User: A phenylalanine on a helix of the target, a DUF985 domain-containing protein, sits among the aromatic side chains of a 93-residue minibinder.

Target: MQAISGDLGAREVIRLLNMAPHPEGGHYVETFRASAPKGQRPASTLIHFLLQADEVSAWHRVDADEIWLWQAGGPLVLTTATPEGTAPRAVTLGPDLRSGQSLQGIVLAHHWQAAETLGAWTLLSCVVAPGFDFAGFELAPENWRPKA

Starting binder: MSEEESLEKLLELQERFVRGDVDEDVLEEIEEKVEEMIADPTISKHSYMVLLYLKMFLDDVEKGYFTPKSIKKLIRFFIKKVKELIRMVRRRR

What surrounds it?

Advisor: That is target F134, met by binder Y53, M56, F57 and D60 on helix 3, F66 in the following loop, and F77 and F78 on helix 4. All structures and outcomes here are computed predictions, not measurements. Each variant is made from and compared with the template, the best design so far.

User: What does M56L do?

Advisor: It is predicted to impair binding greatly. M56 lies against target P23, Y28 and F134, while the leucine variant has no reliable placement. The shorter, branched side chain may fit poorly among those rings.

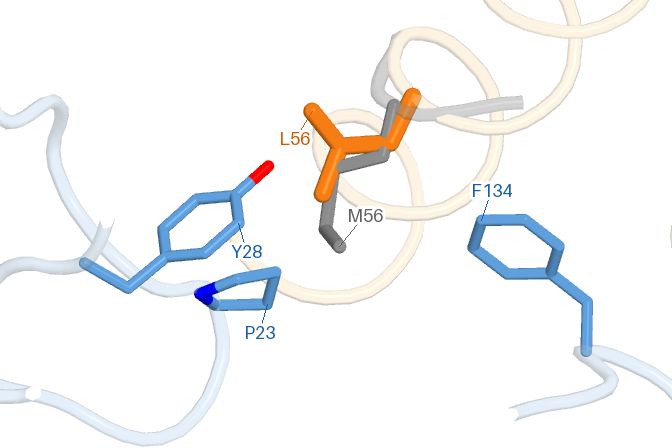
M56L beside target P23, Y28 and F134, with the old side chain gray, the new orange and target residues blue. The close-ups each come from a single predicted structure, whose polar contacts are dashed; the text follows the consensus of the predictions, so the two can differ.

User: And F57I, next door?

Advisor: Predicted binding is far weaker. F57 rests on target F134, and with isoleucine no convincing complex emerges, suggesting that hydrophobicity alone cannot replace the ring.

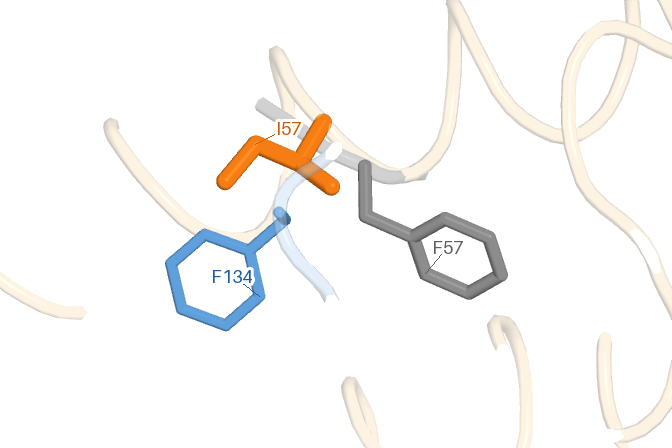
F57I beside target F134.

User: What about F78I on helix 4?

Advisor: It is computed to be highly unfavorable. F78 also touches target F134, but the variant's position is uncertain, so the cause could lie at the interface or within the binder.

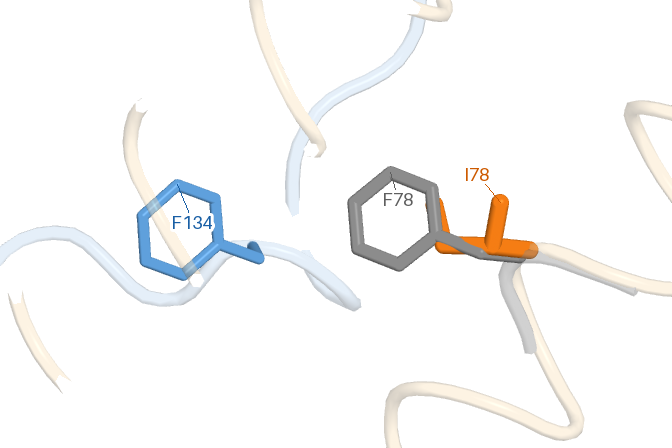
F78I overlaid on the template's pose, near target F134.

User: Suppose F57I comes with G64E and F66Y in the loop?

Advisor: Predicted binding is much weaker, with no dependable docking. Both phenylalanines contact target F134, while G64 grazes target K38. F57I is damaging alone, so the loop substitutions cannot be judged.

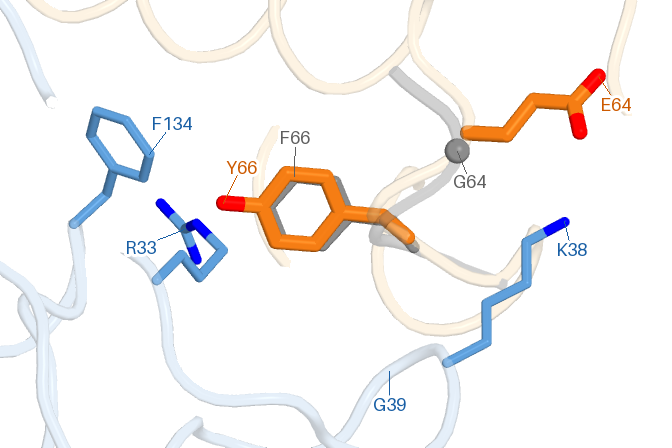
F66Y and G64E overlaid on the template's pose, near target R33, K38, G39 and F134.

User: How do Y65R and F66A fare together?

Advisor: They are predicted to impair binding severely, leaving the complex undefined. Y65 leans on target R33 and makes a backbone-to-backbone hydrogen bond with target G39. Arginine might repel R33, and alanine removes a ring from beside target F134.

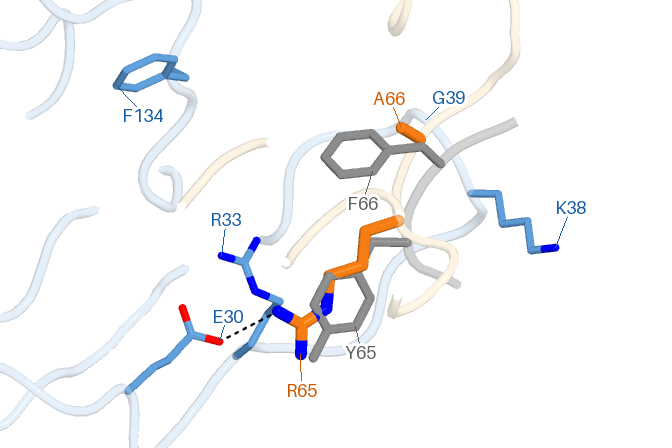
Y65R and F66A near target R33, G39 and F134.

User: And F66D, T67E and F78Y?

Advisor: This combination is computed to be very unfavorable and yields no trustworthy arrangement. T67 normally touches target K38, and both phenylalanines meet target F134. A charge and a hydroxyl may be costly to bury there, though no substitution is isolated.

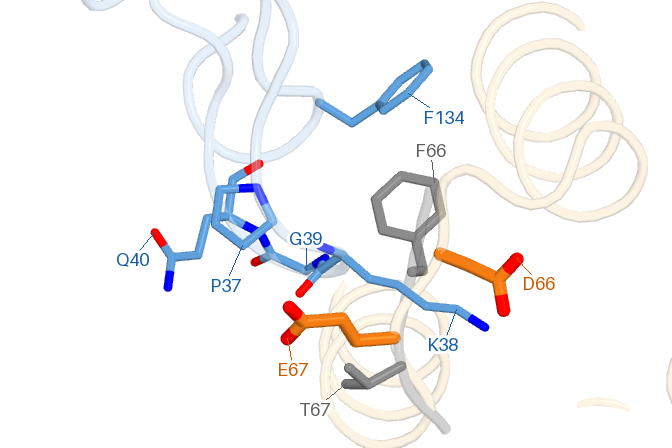
T67E and F66D overlaid on the template's pose, near target K38, G39 and F134.

User: What happens with H46R on helix 3?

Advisor: It is predicted to improve binding. Histidine rests against target E142, whereas arginine lies along target L139 and hydrogen-bonds to the backbone of target L139 and A140. Its length and hydrogen-bond donors plausibly suit that backbone. H46R joins the template.

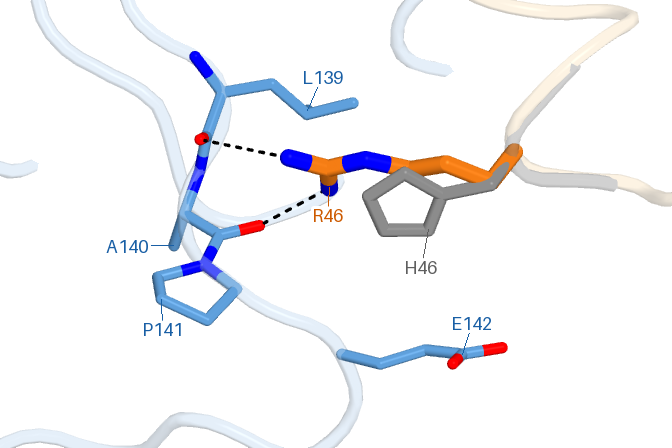
H46R beside target L139, A140 and E142.

User: What about Y53D with S70N?

Advisor: Predicted binding is far weaker, and the binder's placement is unresolved. Y53 nestles among target P23, F132, F134 and F137, while S70 on helix 4 only brushes target G39. A charge in that nonpolar patch is the likelier cause, though the pair is not separated.

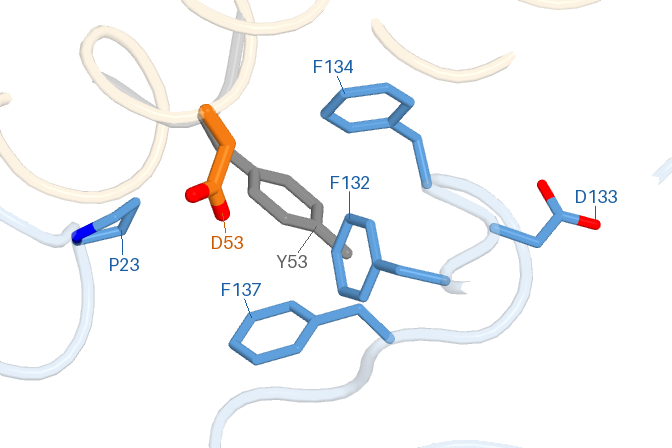
Y53D overlaid on the template's pose, near target P23, F132, F134 and F137.

User: And Y65M with F66I?

Advisor: The pair is predicted to impair binding sharply, with no credible bound structure. The original rings lie on target R33 and F134, respectively. Both replacements are hydrophobic, so aromatic shape probably matters in at least one place.

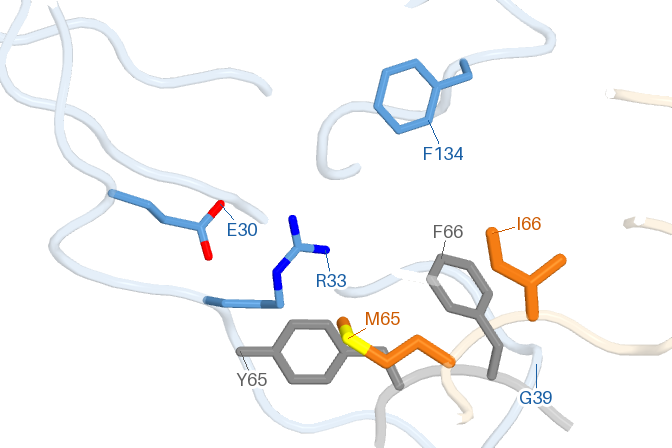
Y65M and F66I near target R33, G39 and F134.

User: What does L52Q do on helix 3?

Advisor: Predicted binding is about unchanged. Leucine touches target P21 and P23, and glutamine keeps only P23, so the P21 contact seems dispensable. The template retains L52.

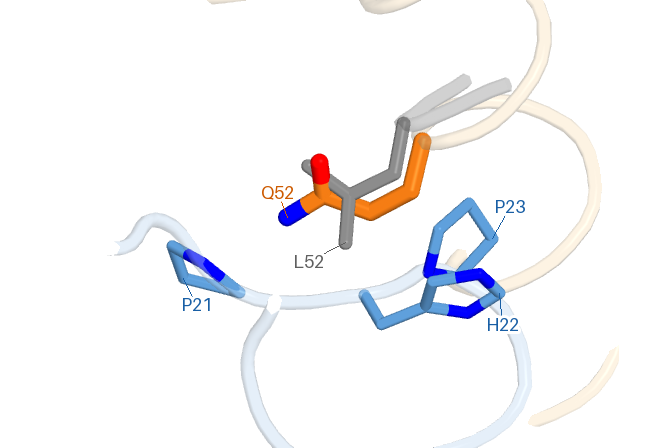
L52Q beside target P21, H22 and P23.

User: How about M49Q with T67D?

Advisor: Predicted binding is much stronger. On helix 3, M49 contacts target P23 and L139; glutamine stays against L139 and hydrogen-bonds to the P23 backbone. T67 rests on target K38, whereas aspartate merely skims target K38 and G39. Binder R46 and F78 also lose their packing against target L139 and F134, respectively. The new hydrogen bond may explain the gain, but neither substitution is tested alone. Both enter the template.

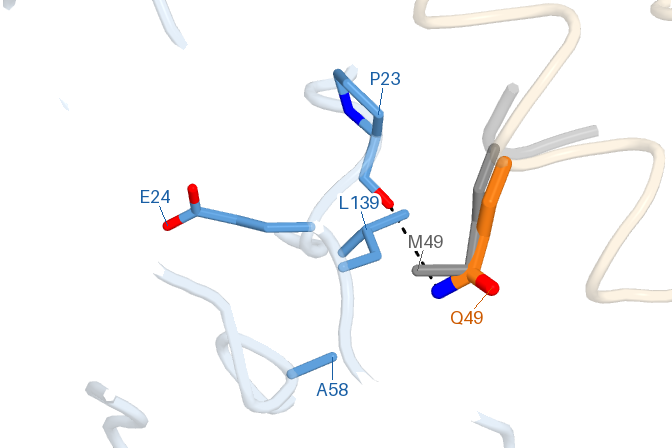
M49Q near target P23, E24 and L139.

User: What follows from S6R, Y53L and R87E?

Advisor: Together they are computed to be favorable. Leucine keeps tyrosine's contacts with target P23, F132, F134 and F137 but lacks the hydrogen bond to the F134 backbone that Y53 makes in this template. Binder F78 regains contact with F134. Positions 6, on helix 1, and 87, on helix 4, have no consistent target contact before or after. Leucine may fit the patch better, but the credit cannot be divided. All three carry forward.

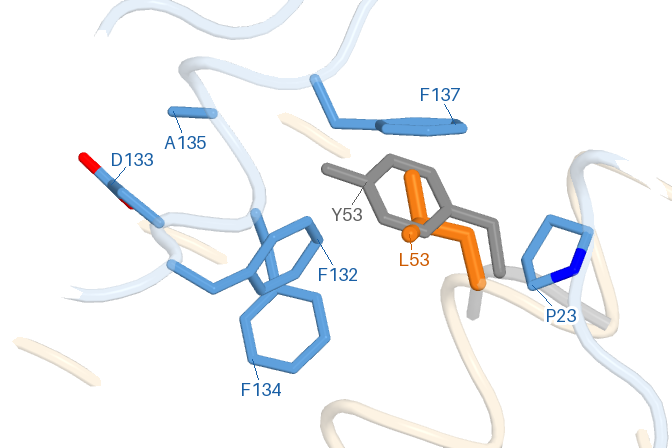
Y53L among target P23, F132, F134 and F137.

User: And Y65Q, D67T and F78I?

Advisor: They are predicted to impair binding greatly. Q65 loses tyrosine's packing on target R33 and the backbone bond to target G39, while I78 no longer holds target F134. T67 again meets target K38. Elsewhere, binder L53 loses target F132 as binder M56 gains target H22 and F132. Losing the two rings probably outweighs the new contacts.

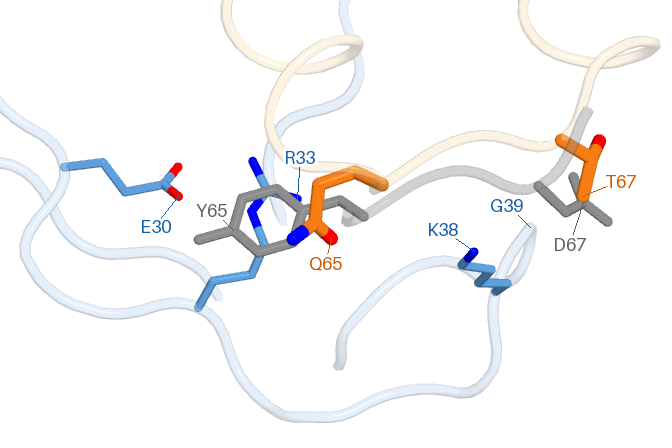
Y65Q and D67T near target R33, K38 and G39.

User: What does L53A do?

Advisor: Predicted binding is weaker. Alanine still touches target P23 but loses target F132, F134 and F137, suggesting that this position needs enough bulk to reach those rings.

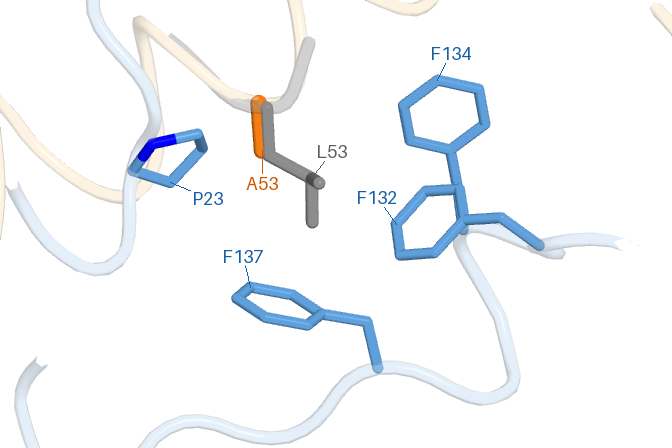
L53A near target P23, F132, F134 and F137.

User: What about Q49W with L52H?

Advisor: The pair is computed to be strongly unfavorable. W49 adds contact with target F137 but gives up the hydrogen bond to target P23. H52 adds contact with target H22 and a hydrogen bond to the target P21 backbone, and binder R46 gains one to target L139. These additions do not explain the result; the lost bond or crowding by the new rings might.

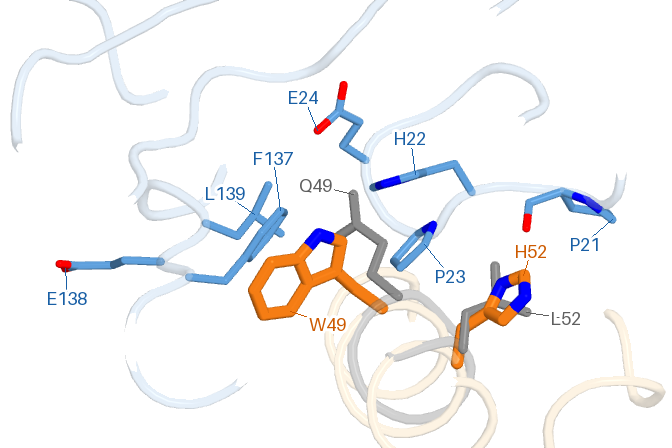
Q49W and L52H near target P21, H22, P23, F137 and L139.

User: How does L74M on helix 4 fare?

Advisor: It is computed to be roughly neutral. Leucine touches target A135, while methionine meets target F134 and binder F78 loses that contact, perhaps an even trade. The template keeps L74.

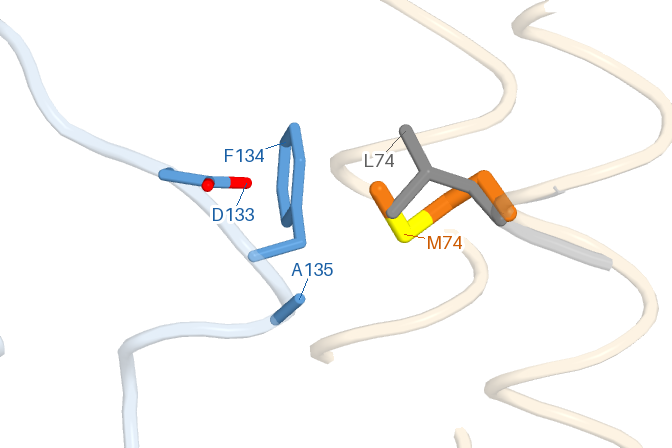
L74M beside target D133, F134 and A135.

User: And F78W?

Advisor: Predicted binding is much weaker. Tryptophan still reaches target F134, but binder F77 no longer does. Isoleucine also fares badly here, yet other variants lose the F78 contact without apparent harm. Phenylalanine may therefore matter mainly for how it fits among its binder neighbors.

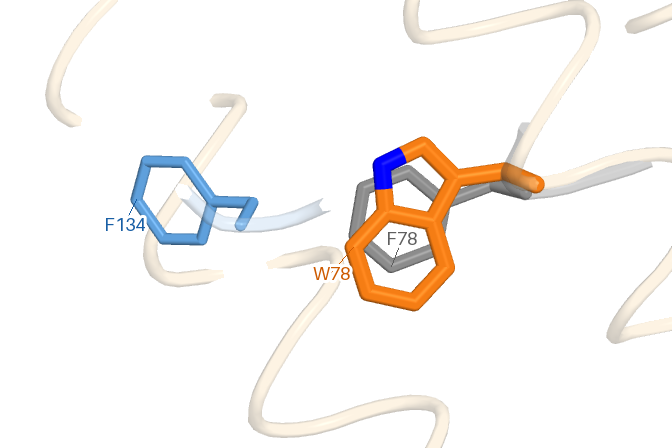
F78W beside target F134.

User: Which design is best overall, and what does this target want?

Advisor: The best carries S6R, H46R, M49Q, Y53L, T67D and R87E: MSEEERLEKLLELQERFVRGDVDEDVLEEIEEKVEEMIADPTISKRSYQVLLLLKMFLDDVEKGYFDPKSIKKLIRFFIKKVKELIEMVRRRR

Its predicted binding is far stronger than the starting binder's, and its confidently modelled interface includes a salt bridge from binder R92 to target E142.

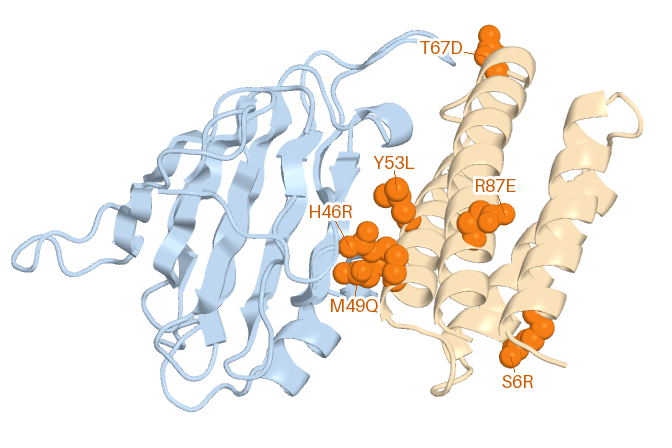
The final complex, with the target pale blue, the binder pale orange and side chains that differ from the start as orange spheres.

The predictions favor a closely fitted nonpolar shell around target F134: methionine at binder position 56, phenylalanine at 57 and 78, and a substantial hydrophobic residue such as leucine at 53. They also favor keeping the loop aromatics Y65 and F66, though that evidence comes from combined substitutions. Binder F77 and D60, which pairs with target R33, belong to the shell but are untested.

Beyond it, the favored designs hydrogen-bond to target backbone through long polar side chains: arginine at 46 and glutamine at 49, the latter tested alongside T67D. Positions 52 and 74 tolerate glutamine and methionine, respectively. The predictions argue against putting new charges into the nonpolar patch, shrinking position 53, or reshaping the side chains at 56, 57 and 78, even with other hydrophobic residues.